Researcher: What surface does this 89-residue minibinder cover on its target, immunity protein 50 of a Rhodococcus polymorphic toxin system?

Target sequence: MSWIEFLQDARSVRAIYGDVIPNLSEVEVHEIRFDTRGSSVILRLDLADYPLNPPPKWVEQQANTVQIELHFSEVRGVELSGWGTERRASLHVDEAPGSGYEVACIGASRLKMVARWIAIRKISAHQSAGLGGGVA

Starting binder: SKREEYLAELAEDFRKLLKENGFEVDDDAPSYVIKFRIPGENPFKIRLKGAPDFSLILRGNTIEITPYNPTKEEFEKFAEDLVKALKSN

Predicted structure:
């Protein structure tokens, strides 16, 4: 089961990626935001995969990297360990017992939580300066 | 406002604690926001269960904390616990 099946609304991802769904095994996490008032977590990350048929605006921008903001709401059991400048991570999502989703983001920072809902808050593209980094 | 002054005082106390413990504090943030950097890779562990009323943002080696309406006691305890966690091996 693909991770997009757990989204409240996968239409934005499907519109951009069609049937070739991007994986979450190698993402670059730029921001982890905890908000205790709303019991929410927002992850802003770059996907490893660029769509085969990108939107015309992204072609005009010479974009090569897709960024998403994932919003996890009604979260509980939030644990964070580690901290560092390395942004590479693997994001894992599975169904939780009862309702909701077990979420783990494993990288320099390790984030674990259970969320009731998962949504795409934003999807955009930019040009990454990672050509030097793109050489294995 | 008196609420804004209160939050700014909490933030200033936290920034002083961070500076006293050798962390780089970013002074271009709003007065009620604490923004600071951890040098290099710094493994630490913190659990946010039962955390006071704030937001916390992690970006690379930068931590940004915005208190919303914590009690002074809750926030000072959190600040002390965070600094201890960041200084431990």
């Amino acid at each position: 089961m693909s991770w997009i099946e757990f989204l409240q609304d996968a239409r934005s991802v499907r519109a951009i990626y069609g049937d070739v769904i991007p994986n979450l095994s190698e993402v670059e996490v730029h921001e982890i935001r905890f908000d205790t008032r709303g019991s929410s977590v927002i992850l802003r990350l770059d996907l490893a995969d660029y769509p085969l048929n990108p939107p015309p605006k992204w072609v005009e921008q010479q974009a090569n990297t897709v960024q998403i903001e994932l919003h996890f709401s009604e979260v509980r059991g939030v644990e964070l360990s580690g901290w560092g400048t390395e942004r590479r991570a693997s994001l894992h999502v599975d169904e939780a017992p009862g309702s909701g989703y077990e979420v783990a983001c494993i990288g320099a920072s390790r984030l674990k939580m259970v969320a009731r809902w998962i949504a795409i808050r934003k999807i955009s593209a930019h040009q990454s300066a990672g050509l030097g980094g793109g050489v294995a | 406002s008196k609420r804004e002054e209160y939050l700014a005082e909490l933030a200033e106390d936290f920034r002083k604690l961070l500076k006293e413990n050798g962390f780089e504090v970013d002074d271009d943030a709003p007065s009620y926001v604490i923004k600071f950097r951890i040098p290099g890779e710094n493994p630490f562990k913190i659990r946010l269960k039962g955390a006071p009323d704030f937001s916390l943002i992690l970006r690379g080696n930068t931590i940004e904390i915005t208190p919303y309406n914590p009690t002074k006691e809750e926030f000072e305890k959190f600040a002390e616990d965070l600094v201890k966690a960041l200084k431990s091996n």

Modeller: It covers two exposed strand edges and their adjoining loops, from target His30 to Arg37 and Val78 to Glu86. The binder's third strand pairs with the first stretch, and its second strand with the other. All structures and outcomes here are computed, not measured. Each design is compared with its parent, the best design so far.

Researcher: True or false: N42L with S55E strengthens predicted binding.

Modeller: True, and this becomes the parent. Binder Ser55 hardly reaches the target, whereas Glu55 forms a salt bridge with target Arg33, despite the like charge of target Asp35 nearby. Binder position 42 keeps its backbone hydrogen bond to target Trp83. The new charge pair is the likelier cause, though the edits come together.

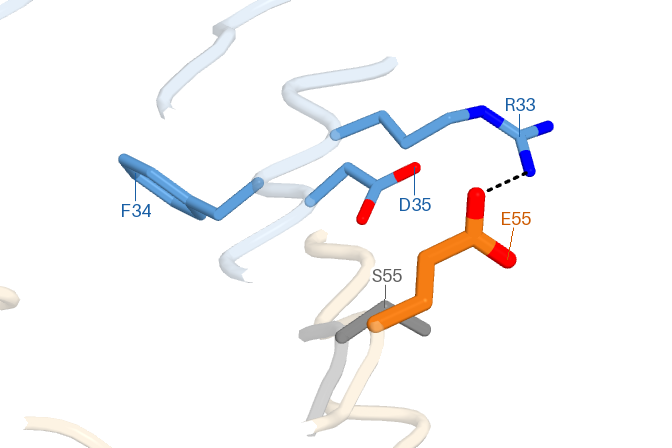
S55E beside target Arg33, Phe34 and Asp35, with the old side chain gray, the new one orange and target residues blue. Only one of the repeated predictions is pictured each time, with dashes for its possible hydrogen bonds; the text follows the consensus of the predictions, so the two can differ.

Researcher: Tell me whether the design with R47Y and R59K gains or loses affinity.

Modeller: It loses a great deal of predicted affinity. Two salt bridges disappear: binder Arg47 to target Glu79, and binder Arg59 to target Glu31. Tyrosine is uncharged, and lysine, though positive, rests against Glu31 without bridging, perhaps for want of arginine's reach.

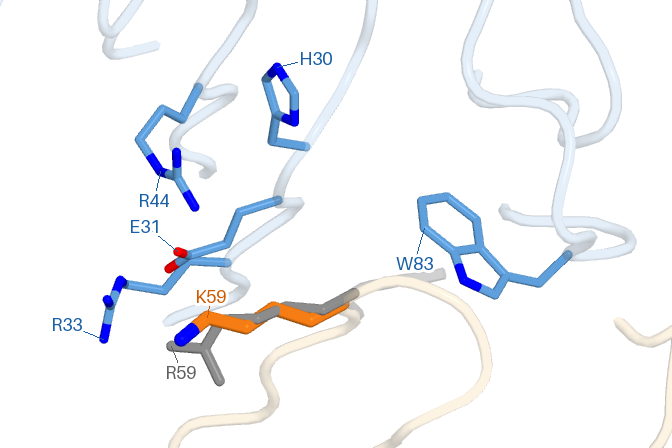
R59K with target Glu31, Arg33 and Arg44.

Researcher: Does binding survive I38Y and R47I intact?

Modeller: No, modelled binding weakens sharply. Binder Ile47 cannot pair with the charge of target Glu79, and Tyr38 gives up a marginal contact with target Trp83. Both designs lacking Arg47 fare badly, which implicates its salt bridge without isolating it.

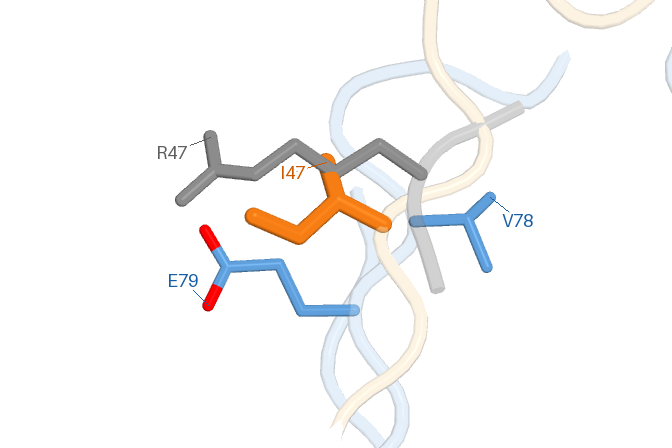
R47I beside target Val78 and Glu79.

Researcher: True or false: L56E strengthens predicted binding.

Modeller: False; it is predicted to be far weaker. Binder Leu56 lies against target Phe34, and their backbones hydrogen-bond. A carboxylate probably suits that nonpolar spot poorly, but the variant cannot be placed reliably, so its contacts are unknown.

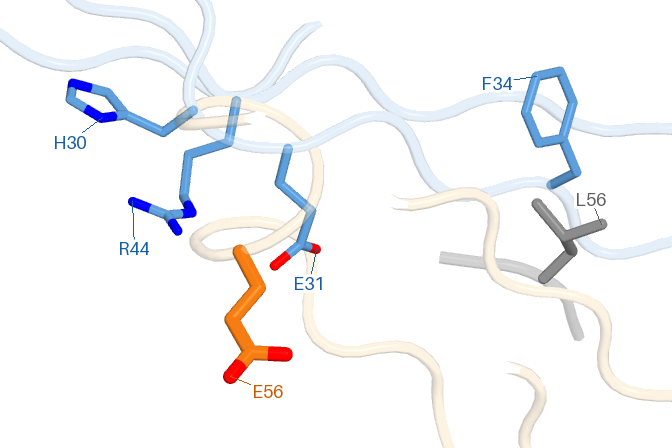
L56E laid onto the parent's pose, with target Glu31, Phe34 and Arg44.

Researcher: Does F54L gain or lose affinity?

Modeller: It gains predicted affinity and is carried forward. Like the phenylalanine, binder Leu54 sits against target Thr36 and hydrogen-bonds to it through the backbone. The smaller side chain may fit more comfortably, but the contacts do not explain the gain.

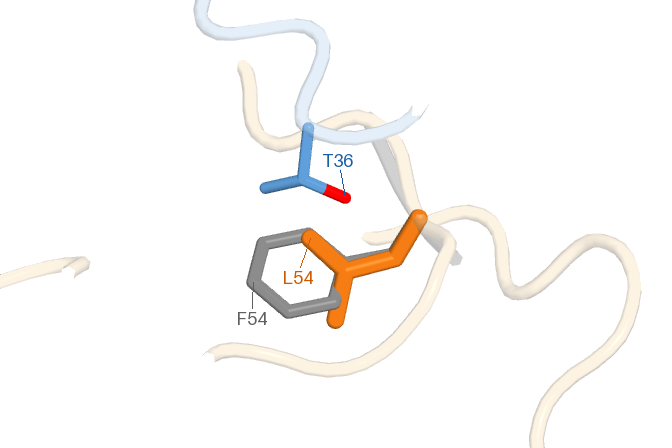
F54L beside target Thr36.

Researcher: Does binding survive L48F and D53E?

Modeller: Yes, predicted binding is about the same, so the parent stays. Binder Phe48 meets target Phe34 and Val78, though without leucine's backbone bond to Val78. Binder Glu53 lies against target Arg37 as the aspartate does. Both edits preserve the side chain's general character, which may explain the tolerance.

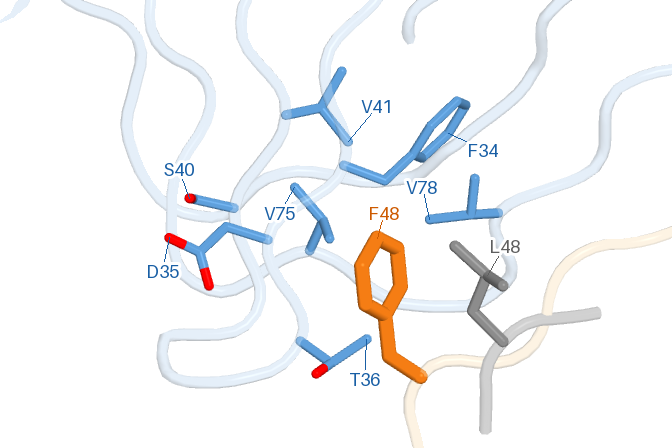
L48F with target Phe34, Thr36 and Val78, the old binder laid onto the new pose.

Researcher: True or false: E55W with R59L improves computed binding.

Modeller: False; computed binding is much weaker. Binder Trp55 rests on target Arg33 and Asp35, and binder Leu59 on target Glu31, but the salt bridges to Arg33 and Glu31 are gone. Covering this charged patch seems a poor substitute for pairing its charges.

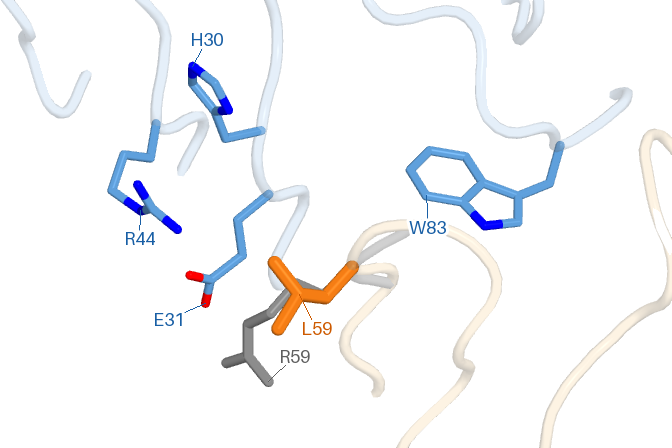
R59L with target His30, Glu31 and Arg44.

Researcher: Tell me whether the reversion L42N gains or loses affinity.

Modeller: Neither; predicted affinity is essentially unchanged, and the parent keeps Leu42. In this parent the leucine only brushes target Trp83, while asparagine makes a backbone bond to it. This indifference suggests that S55E supplies the earlier gain.

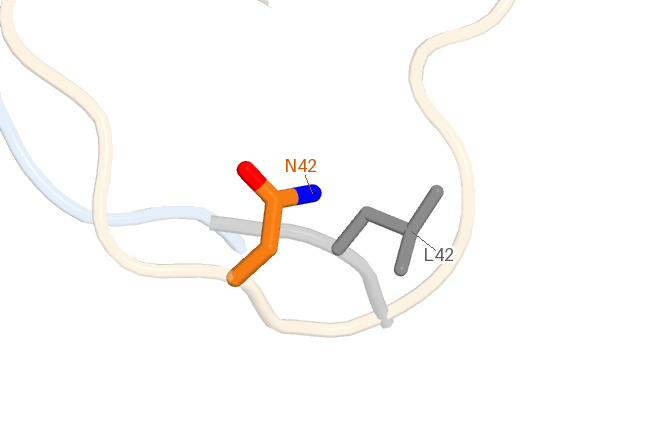
L42N, with no target residue close enough to be drawn.

Researcher: Does binding survive D53E alone?

Modeller: Yes, it is predicted to stay intact, with no gain to carry forward. Either acid at binder position 53 lies against target Arg37, so the extra methylene appears to matter little.

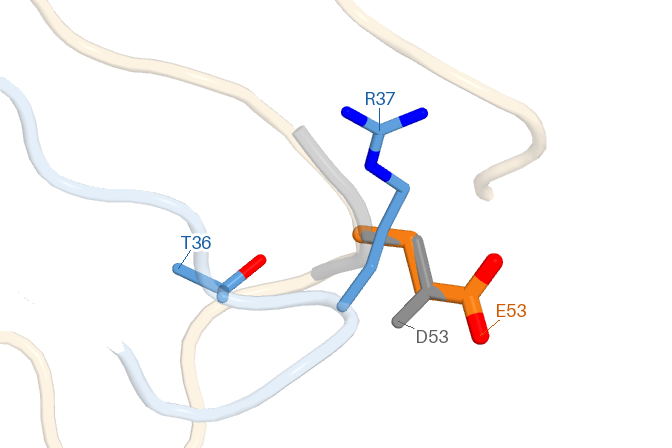
D53E beside target Thr36 and Arg37.

Researcher: True or false: E41Q with L42Y strengthens modelled binding.

Modeller: False; modelled binding hardly moves. Binder position 41 grazes target Trp83 before and after, and Tyr42 loses leucine's faint contact with it. In this parent, neither side chain seems to have much to lose.

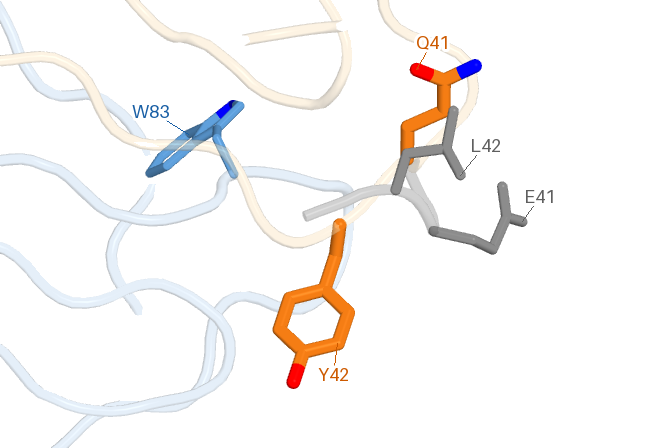
E41Q and L42Y with target Trp83.

Researcher: Do N61R and L82F together gain or lose affinity?

Modeller: They gain predicted affinity, giving a new parent. Binder Asn61 scarcely meets target Trp83, whereas Arg61 reaches target Thr85. Binder Glu41 now hydrogen-bonds to Thr85 and to the backbone of target Thr85 and Glu86, although binder Phe44 and Leu58 lose contact with target Leu80. Binder position 82, in a helix, has no steady target contact either way. A better hold on the target loop is a plausible cause, but neither edit is isolated.

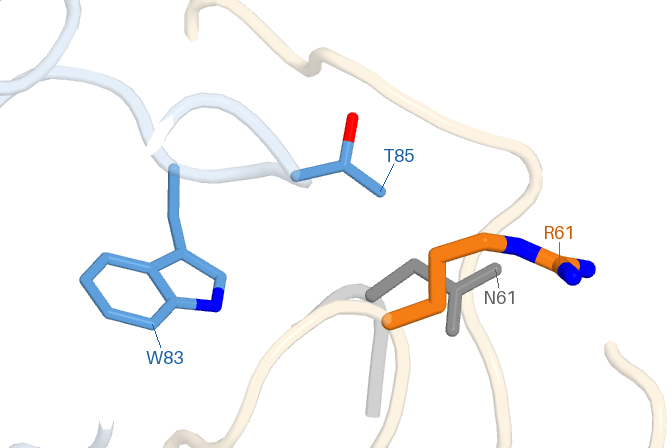
N61R with target Trp83 and Thr85.

Researcher: Does binding survive E41H and L58G intact?

Modeller: No, predicted binding falls steeply. Binder His41 loses glutamate's hydrogen bonds to the target loop. Binder Gly58 keeps the backbone bond to target Ile32 but has nothing to replace leucine against target Phe34 and Trp83. Glycine may also loosen the strand, and either edit could contribute.

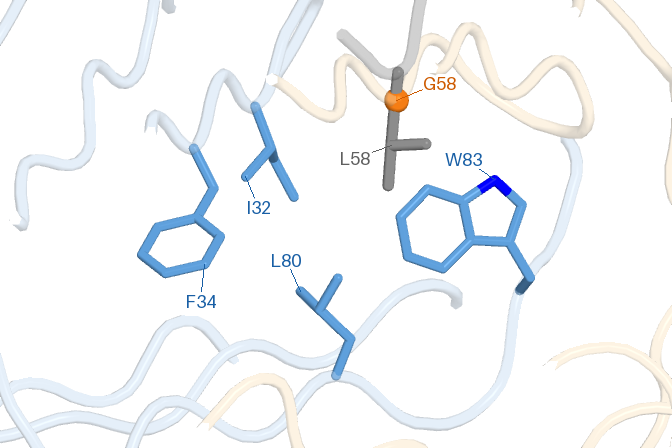
L58G with target Ile32, Phe34, Leu80 and Trp83.

Researcher: True or false: K45H with I46M strengthens predicted binding.

Modeller: False; the prediction is about level. Binder position 45 remains peripheral, and Met46 keeps isoleucine's backbone bond and side-chain contact with target Leu80. Another nonpolar side chain apparently does the same job.

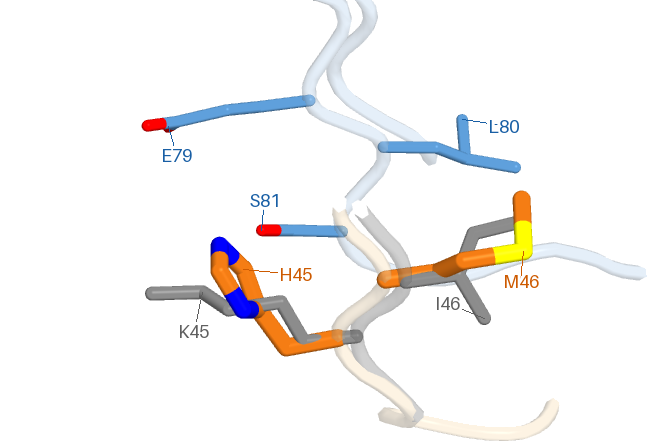
I46M and K45H beside target Glu79, Leu80 and Ser81.

Researcher: Tell me whether L42Y with L54T gains or loses affinity.

Modeller: It loses predicted affinity. Both binder positions keep their backbone bonds, but Thr54 lacks leucine's packing against target Thr36. Since an earlier design tolerates Tyr42, the shorter, more polar threonine is the likelier cause.

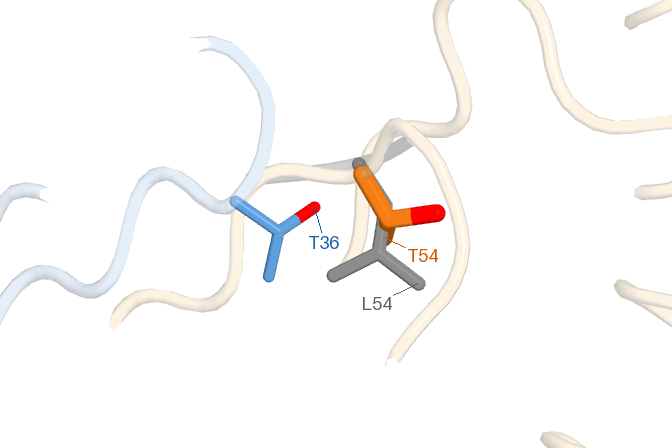
L54T beside target Thr36.

Researcher: Does binding come through E41D and L56Q intact?

Modeller: No, it is expected to weaken. The shorter binder Asp41 still bonds to target Thr85 but misses the backbone of Glu86. Binder Gln56 keeps leucine's contacts with target Phe34, yet sets a polar amide against the ring. Some packing elsewhere is lost too, and the two edits' shares cannot be separated.

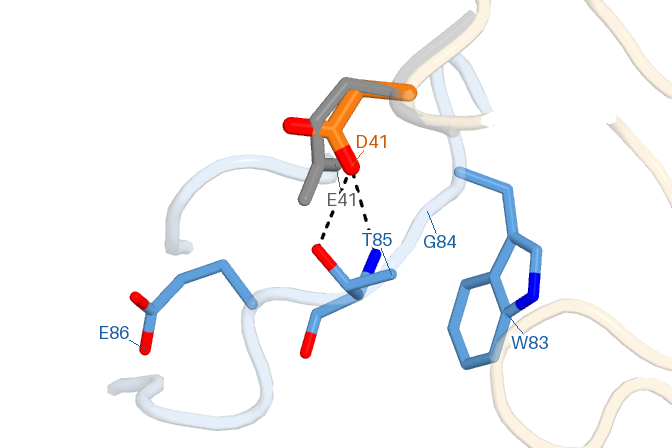
E41D with target Gly84, Thr85 and Glu86.

Researcher: True or false: F44T with D53P improves computed binding.

Modeller: False; computed binding gets weaker. Binder Phe44 lies against target Trp83 and pairs with the backbone of target Gly82, while Thr44 has only a backbone bond to target Ser81. Binder Pro53 largely loses target Arg37, and binder Glu41 loses its bonds to target Thr85. Removing the ring may unsettle the binder loop, though proline could also contribute.

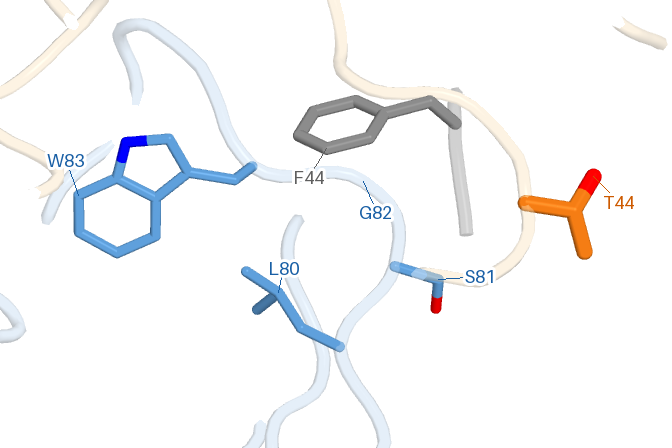
F44T with target Ser81, Gly82 and Trp83.

Researcher: Does the design with G40Q and R61Y gain or lose affinity?

Modeller: It loses modelled affinity. Binder Tyr61 still meets target Thr85, and Gln40 drops glycine's slight contact with target Trp83 and Gly84. Binder Glu41 again loses its bonds to Thr85, so the cost may be indirect, through a change in loop shape.

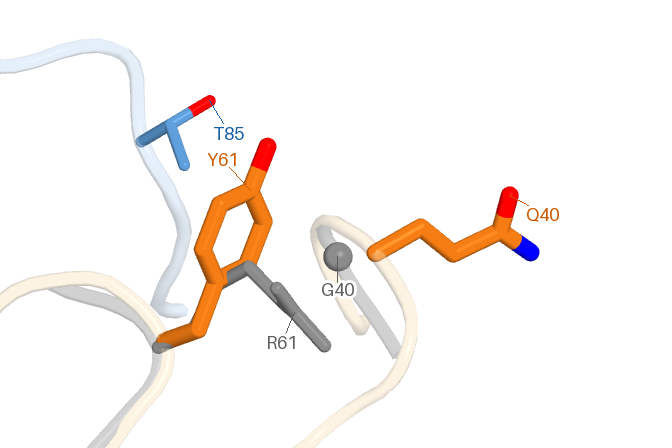
R61Y and G40Q with target Thr85.

Researcher: Does binding survive Y68G intact?

Modeller: Yes, predicted binding is about unchanged, and the parent stays. Binder Tyr68 rests on target Arg37 and glycine does not, so that contact appears dispensable.

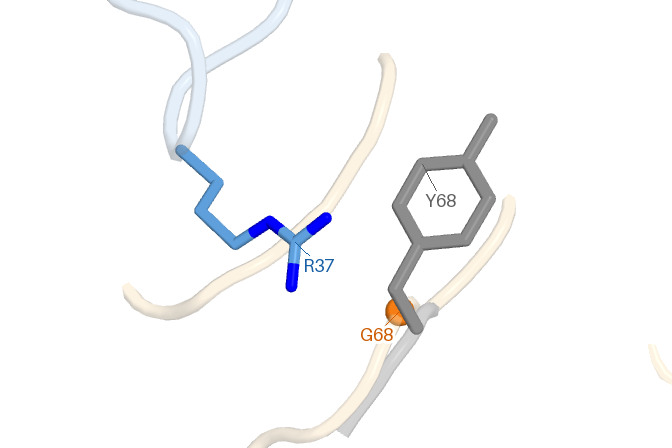
Y68G with target Arg37.

Researcher: Which design comes out best overall?

Modeller: The one carrying N42L, F54L, S55E, N61R and L82F. It is predicted to bind far better than the start, and its interface is modelled with confidence.

Its sequence: SKREEYLAELAEDFRKLLKENGFEVDDDAPSYVIKFRIPGELPFKIRLKGAPDLELILRGRTIEITPYNPTKEEFEKFAEDFVKALKSN

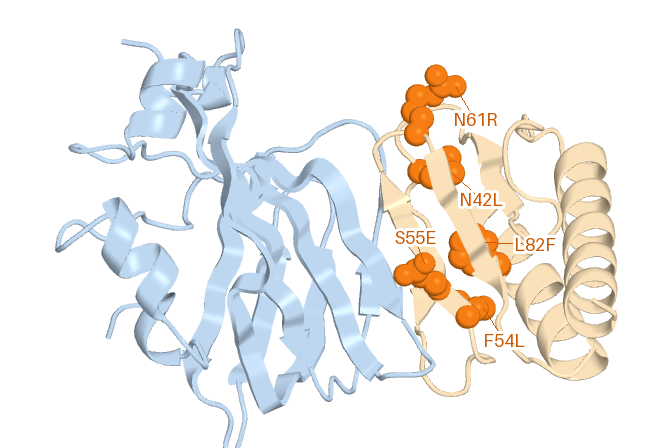
The final complex, with the target pale blue, the binder pale orange and side chains that differ from the start as orange spheres.

Researcher: What does this target want from a binder?

Modeller: The predictions favor backbone pairing along both strand edges, supported by nonpolar side chains. That means binder Leu54 on target Thr36, Leu56 on target Phe34, Leu58 on target Phe34 and Trp83, and Phe44 on target Trp83. Isoleucine or methionine serves at binder position 46, and leucine or phenylalanine at 48.

Around these they favor matched charges: binder Arg47 with target Glu79, binder Glu55 with target Arg33, and binder Arg59 with target Glu31. At the target's Thr85 and Glu86 loop, they favor binder Glu41 for hydrogen bonds, with Arg61 alongside. Many of these preferences rest on paired edits, so individual contributions remain inferred.

They disfavor trading salt bridges for uncharged bulk, putting charged, polar or tiny residues at the nonpolar positions, and loop changes that break Glu41's bonds. Binder positions 42, 45 and 68 look more forgiving, and 53 accepts either acid.